Student: The target is the bacterial antitoxin HicB 2: MSKNMRYPVKFEHDETGWAVMFPDIPEALTGGDTREEALAMAQDALVTAFDFYFEDRREIPTPSTKGEAFVEVPASIAAKVLLLNTMLQTRTSNAELARLLGTRPQEIQRIVSLSHSTKIDTIANALNALGKHLELVAI

The starting design is an 84-residue minibinder: MKYGVRVKIRDEDGERVRLAHLADSEEAVDRLIKDLMEFVAKNPDLAVALRSVPASELTDEYLGYANVVDPKKKTPINYDPSRR

This is the structural model for those sequences.
């Protein structure tokens, strides 16, 4: 991944219209009468699908690099994805991360959830506690 | 063996529908998914996500969400079709 977190899309057309699907995130679907209409909600569908991964505590797949079109993950969501995946890779529970940060497991639940907004510094501090450095690049 | 399909539907104002559908066969799951894809094609202002799971992963608590109303298309997909 050489840029912002972004996922390739696949366009399909059938008797009901156009659909946008994500080969890496099969849970996400949008549609419409045209390709442009189907794309209009594709980012929201992708983020909606990520809820399943957060709820189920499953690692969100790394995006494939090839595709004719891509949908970017919003920066605030991408930061939470990195935290979720890092916790899973390090096998760190909410209780354990809460202890490392001097806070309560309920606060970690909020941070590692798409239902609440979280300051970027809060996510960066959580990643630091897990041995990761959040680096931001404008290109 | 029972199957479940978890569905989330959102618009620009937030989550509108969270539901699970129970099905007795793979064919019933496939039909539900096809129906949802047709719904998505006709409702381009909605974001939809779905995940198929074994029914054993669903609880009575989760099924209680089935009554959320779809505010944009007036389609009552918020009831449990497996009860038919």

Where do they meet?

Tutor: The binder's third strand forms backbone hydrogen bonds with the target loop at Glu27 and Leu29. Beside that loop, a target helix presents Thr48 and Phe52 among acidic residues, of which Asp51, Glu55 and Asp56 pair with basic binder side chains. The binder's first helix rests against target Thr16, Leu29 and Thr30. All structures and binding effects here are computed predictions, not experimental measurements.

Student: How does K34R/P44F fare? Binder Lys34, in the first helix, has no steady partner, while loop residue Pro44 touches target Glu37.

Tutor: Predicted binding is weaker than for the starting design, and the candidate cannot be placed reliably on the target. Losing proline's rigidity may unsettle the loop, but either substitution could be responsible.

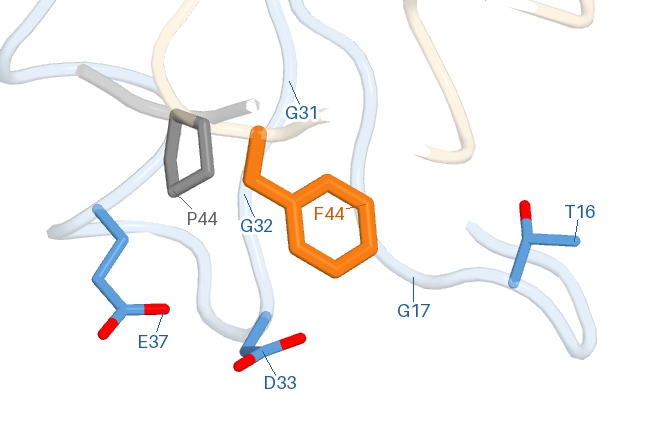
P44F is shown near target Thr16, Asp33 and Glu37, with the old side chain gray, the new one orange and target residues blue. The close-ups each come from a single predicted structure, whose polar contacts are dashed; a bond that most other predictions lack is treated as absent in the text.

Student: What about V40Q, where the binder's first helix meets target Thr30?

Tutor: Predicted binding is essentially unchanged. Gln40 keeps that contact and hydrogen-bonds to the backbone of target Gly31, but contacts with target Thr48 and Ala45 are lost elsewhere, perhaps offsetting the gain. The start remains the running best.

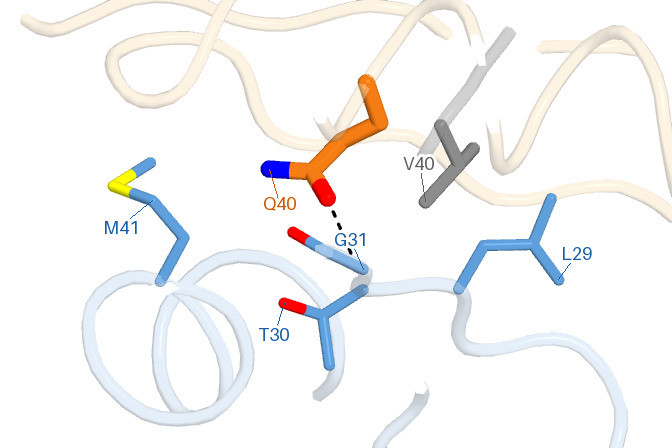
V40Q is shown with target Leu29, Thr30 and Gly31.

Student: Next door, binder Ala41 touches target Thr16. What does A41S do?

Tutor: It is predicted to be harmless, without being helpful. Ser41 makes a hydrogen bond to the backbone of target Thr16, which may only repay the cost of taking its hydroxyl out of water.

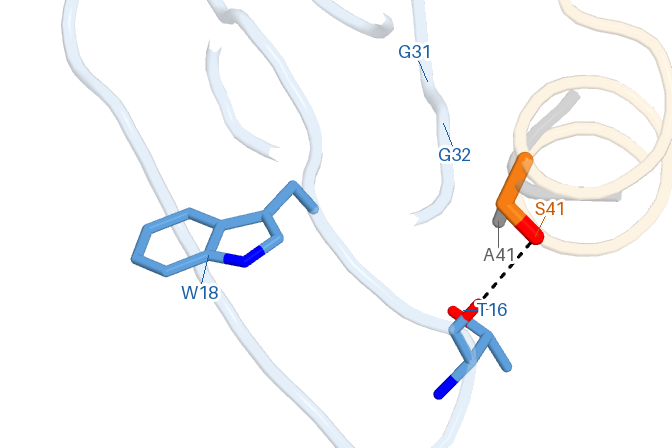
A41S is shown with target Thr16, Trp18 and Gly31.

Student: In the third strand, binder Leu50 pairs its backbone with target Glu27 and lies against Leu29. And L50N?

Tutor: Computed binding goes down sharply, with no dependable bound arrangement. Asparagine is a poor strand former, and its polar amide probably sits badly beside the target's nonpolar Leu29.

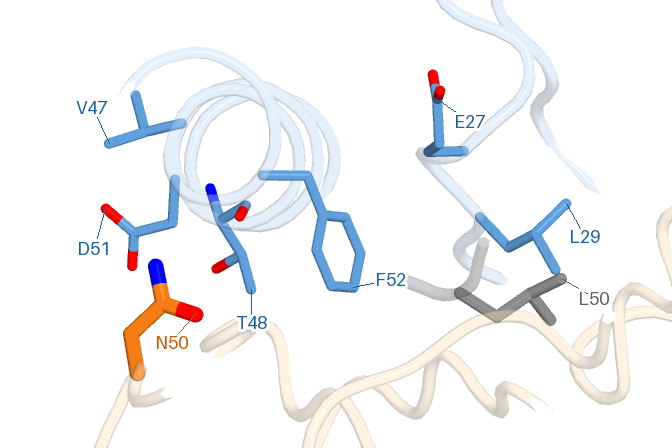
L50N is overlaid on the starting pose, near target Glu27, Leu29 and Phe52.

Student: E38W/L50M changes that same leucine along with binder Glu38, a helix residue touching target Thr16. What happens?

Tutor: The pair is predicted to weaken binding, and its placement is uncertain. Tryptophan's bulk or methionine's flexibility could be the cost, but their effects cannot be separated.

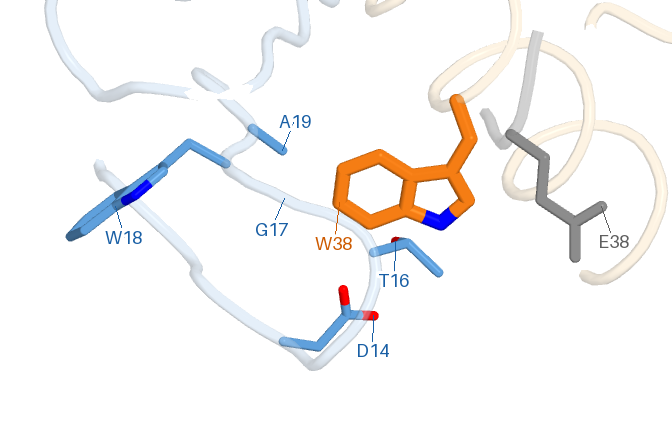
E38W is shown with target Asp14, Thr16 and Trp18.

Student: Binder Arg6, in the first strand, touches target Phe52 and forms salt bridges with Glu55 and Asp56. How does R6I compare?

Tutor: Predicted binding is reduced. Ile6 still meets Phe52 but cannot form those bridges, and binder Arg51 loses its bridge to target Glu27. New contacts, from binder Arg16 to target Asp51 and binder Ala47 to target Met41, apparently fail to compensate.

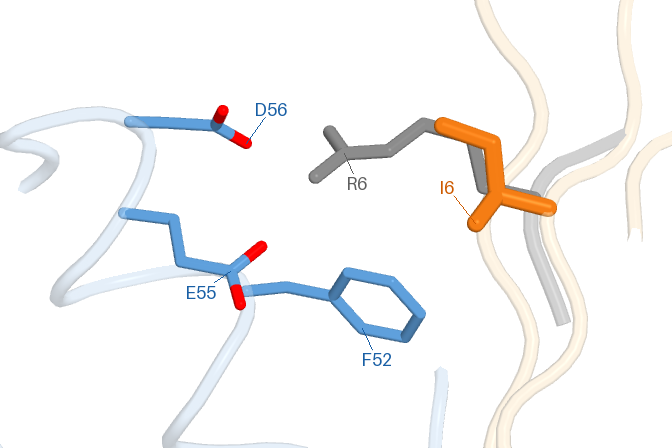
R6I is shown with target Phe52, Glu55 and Asp56.

Student: And R6M/A49F? Besides that arginine, it replaces binder Ala49, which faces the target's Thr48, Ala49 and Phe52 from the third strand.

Tutor: Predicted binding is far weaker, and no reliable complex emerges. A phenyl ring probably cannot fit where a methyl group nestles against the target helix, though removing the arginine's charge may also contribute.

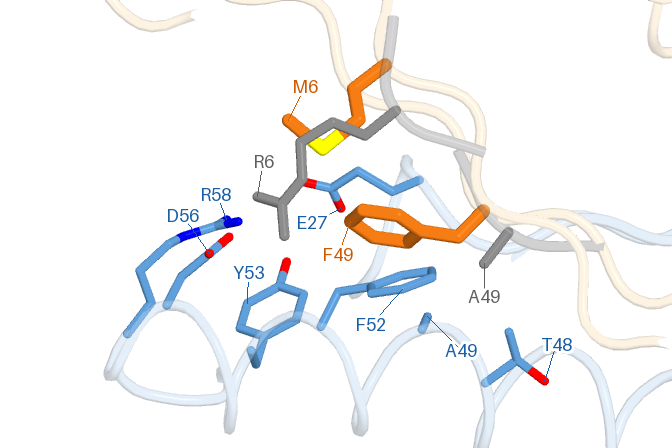
R6M/A49F is shown with target Thr48, Ala49, Phe52 and Asp56.

Student: Binder Val48 makes a backbone hydrogen bond with target Leu29. What comes of V48H?

Tutor: Computed binding goes down a long way, leaving the bound geometry unresolved. Even a backbone bond depends on its side chain: branched valine favors an extended strand, and the larger, more polar histidine may disturb that pairing.

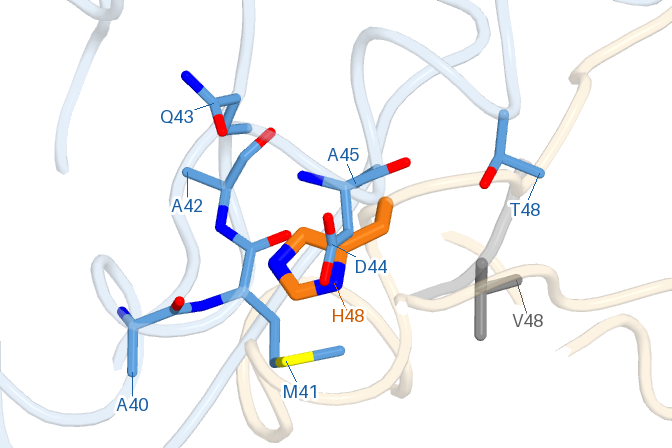
V48H is overlaid on the starting pose, near target Met41, Asp44 and Ala45.

Student: P44D/A49Y alters the binder's proline beside target Glu37 and its alanine against the target helix. How does it do?

Tutor: It is predicted to be very harmful, with no trustworthy placement. Aspartate could repel Glu37, and tyrosine could crowd the helix. Both candidates with an aromatic residue at binder position 49 fare badly, suggesting tight space, although neither isolates that substitution.

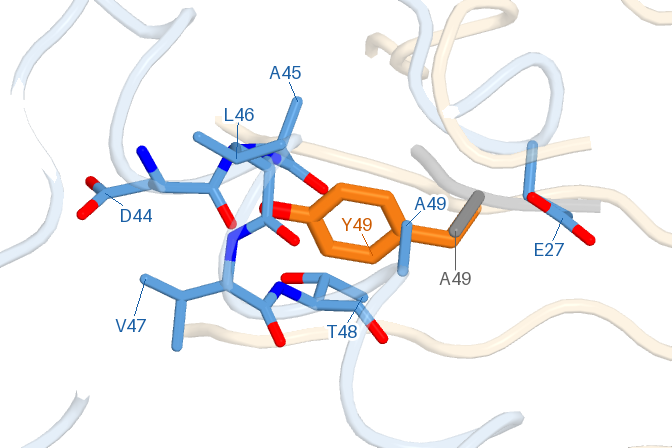
A49Y is overlaid on the starting pose, near target Ala45, Thr48 and Ala49.

Student: What about A41P, at the binder alanine touching target Thr16?

Tutor: Predicted binding is weaker. Pro41 touches target Thr16 and Gly32, while binder Leu50 loses contact with target Leu29. Since serine is tolerated here, the likely trouble is proline distorting the helix, as it lacks a backbone amide hydrogen.

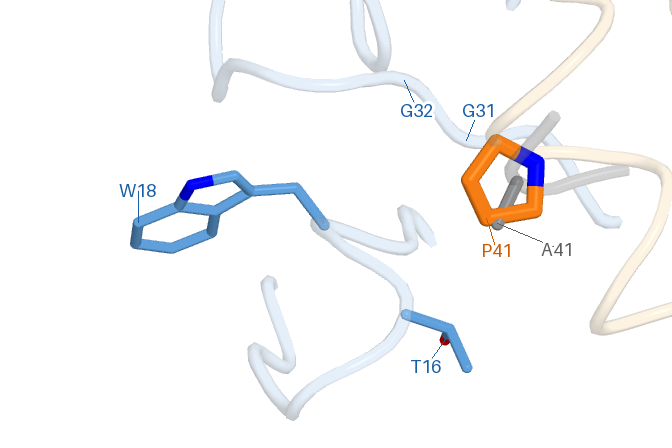
A41P is shown with target Thr16, Gly31 and Gly32.

Student: Binder Glu38 and Val40 rest on target Thr16 and Thr30, respectively. What does E38K/V40A do?

Tutor: Computed binding stays about level, so the start is still the running best. Both new residues keep those partners, though binder Leu50 slips off target Leu29. These helix positions seem tolerant, unless opposing effects cancel.

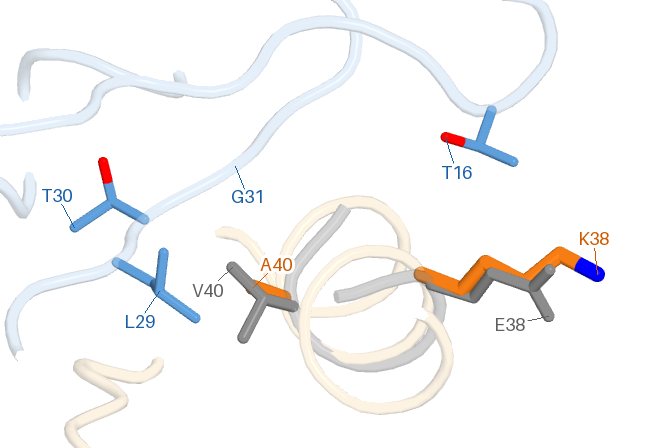
E38K/V40A is shown with target Thr16, Leu29 and Thr30.

Student: Binder Arg16, in the second strand, has no consistent target contact. Does R16I matter?

Tutor: Predicted binding is improved, and this becomes the running best. Ile16 only grazes target Asp51; elsewhere, binder Arg51 gains contact with target Arg58 and binder Arg10 loses its packing against target Thr48. These contacts offer little explanation, though isoleucine's preference for strands might steady the binder.

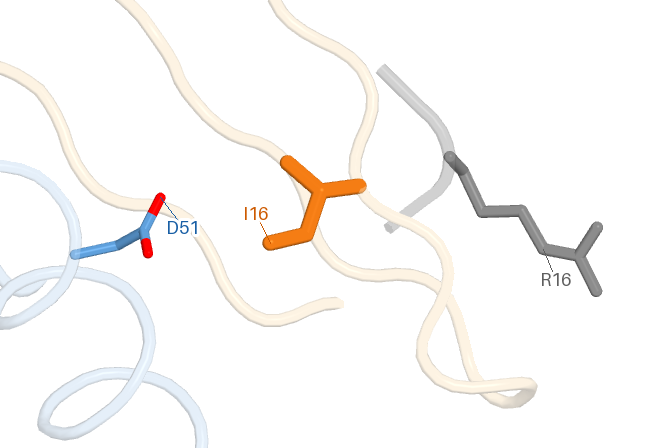
R16I is shown with target Asp51.

Student: With R16I carried forward, what about V7Y/L36I? Binder Val7, in the first strand, just brushes target Phe52, as helix residue Leu36 does target Leu29.

Tutor: Computed binding goes down. Neither replacement makes more than a glancing contact. Binder Met37 loses target Leu29, and binder Arg51 loses its packing against target Arg58 and a hydrogen bond to the Phe52 backbone. Altered packing within the binder may be shifting these neighbors.

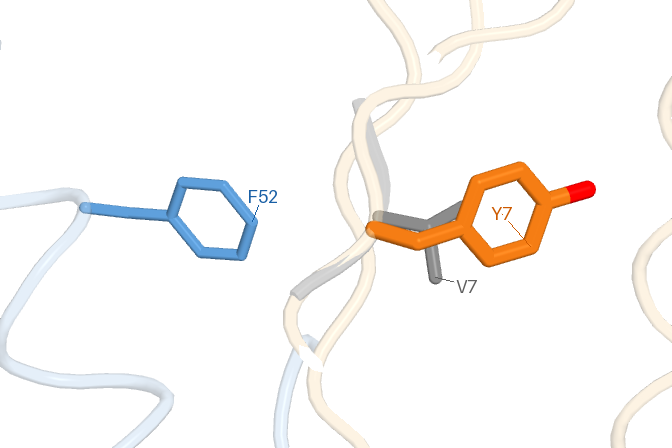
V7Y is shown with target Phe52.

Student: Binder Lys8 reaches from the first strand across target Thr48, Asp51 and Phe52, forming salt bridges with Asp51 and Glu55. And K8W?

Tutor: It is predicted to weaken binding greatly, and the complex is poorly defined. Lysine seems well matched here, with a slender hydrocarbon stem for packing and a charged tip for the acids. Tryptophan removes the charge and adds rigid bulk.

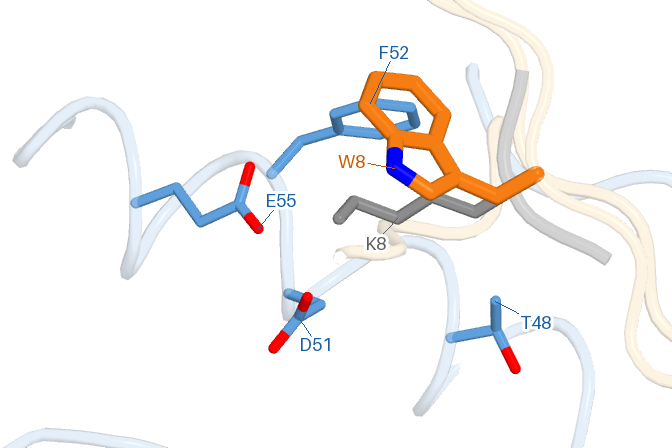
K8W is overlaid on the running best's pose, near target Thr48, Asp51, Phe52 and Glu55.

Student: What does L50A do at the binder leucine that pairs with target Glu27 and touches Leu29?

Tutor: Predicted binding is stronger, so L50A joins R16I in the running best. Ala50 keeps the backbone bond but gives up Leu29, which binder Leu36 now contacts. Binder Lys34 gains a salt bridge with target Glu15, while a contact with target Ala45 and the hydrogen bond to target Phe52 disappear. A small nonpolar residue may let the binder's helix settle in without the polarity that asparagine brings.

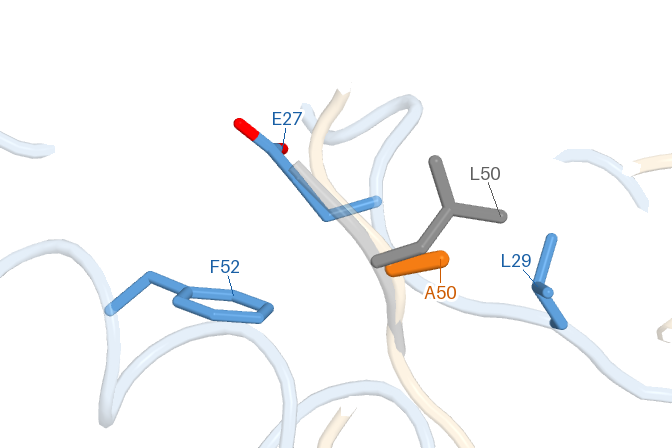
L50A is shown with target Glu27, Leu29 and Phe52.

Student: How about V7W/D45Y? Binder Val7 and loop residue Asp45 only skim target Phe52 and Met41, respectively.

Tutor: Predicted binding is reduced. Both rings remain at the fringe of the interface. Binder Tyr65 gains a hydrogen bond to target Glu55, but the bridge to target Glu15 is lost and binder Glu57 approaches target Asp56. Poorer charge matching may explain the decline.

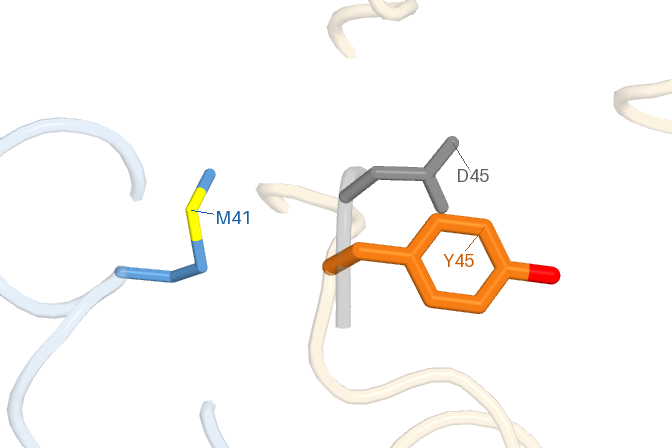
D45Y is shown with target Met41.

Student: Binder Val40 now touches target Leu29 and Thr30, while Tyr62, in the binder's second helix, has no steady partner. What about V40A/Y62E?

Tutor: Computed binding goes up substantially, and both substitutions are carried forward. Ala40 keeps Thr30, and Glu62 has no steady target contact. Binder Ile33 now reaches target Leu29 and binder Ala41 meets target Gly31, although binder Arg6 loses its salt bridges. The first helix may fit more closely, but neither substitution can take sole credit, especially as E38K/V40A brings no gain in the starting design.

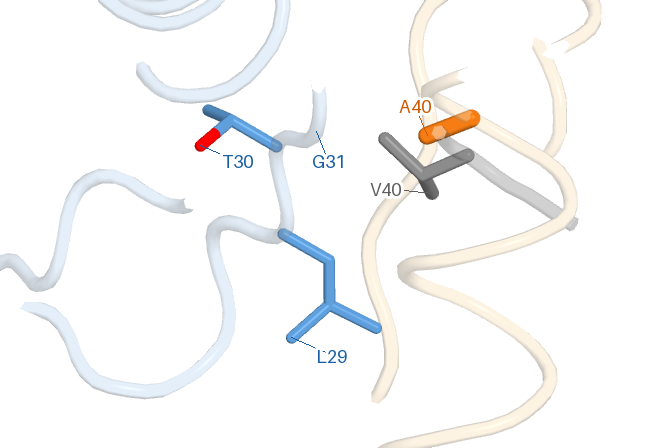
V40A is shown with target Leu29, Thr30 and Gly31.

Student: Binder Arg51, in the third strand, touches target Phe52 and bridges to Glu27 and Asp56, but lies near the target's positive Arg58. How does R51F fare?

Tutor: It is predicted to be harmful. Phe51 lies against target Glu27, Phe52 and Arg58, but its position loses the salt bridges, as does binder Lys34 with target Glu15. Those attractions probably outweigh any relief from repulsion.

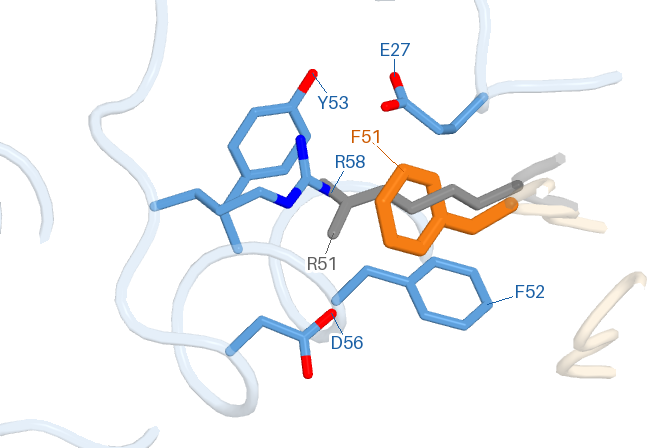
R51F is shown with target Glu27, Phe52, Asp56 and Arg58.

Student: Which candidate ranks highest overall?

Tutor: The one carrying R16I/V40A/L50A/Y62E, with a confidently modelled interface and far stronger predicted binding than the start: MKYGVRVKIRDEDGEIVRLAHLADSEEAVDRLIKDLMEFAAKNPDLAVAARSVPASELTDEELGYANVVDPKKKTPINYDPSRR

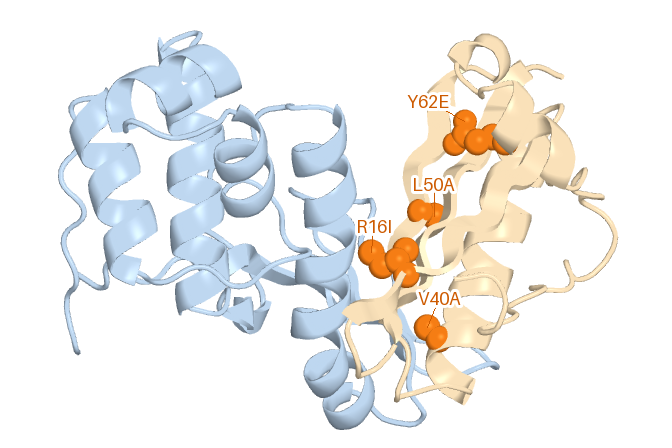
The whole final complex is shown with the target pale blue, the binder pale orange and side chains that differ from the start as orange spheres.

Student: So what does this target want from a binder?

Tutor: The predictions favor a strand whose backbone pairs with target Leu29 and Glu27 through binder positions 48 and 50. They favor valine at 48, alanine at 49 against the target helix, and a small nonpolar residue at 50. Alongside, binder Ile33, Leu36 and Met37 give target Leu29 a hydrophobic cover, while compact Ala40 and Ala41 lie against the target loop.

Around that core, they favor long, basic side chains: binder Lys8 for target Asp51 and Glu55, and binder Arg51 for target Glu27 and Asp56. Both also rest on target Phe52, as does binder Arg6. Binder Arg10, Arg18 and Lys34 add bridges to target Asp44, Glu55 and Glu15, respectively.

They disfavor hydrophobic replacements at binder positions 6, 8 and 51, proline at 41, histidine at 48 and asparagine at 50. Aromatic rings at 7 and 49 also look unfavorable, though that evidence comes only from paired substitutions.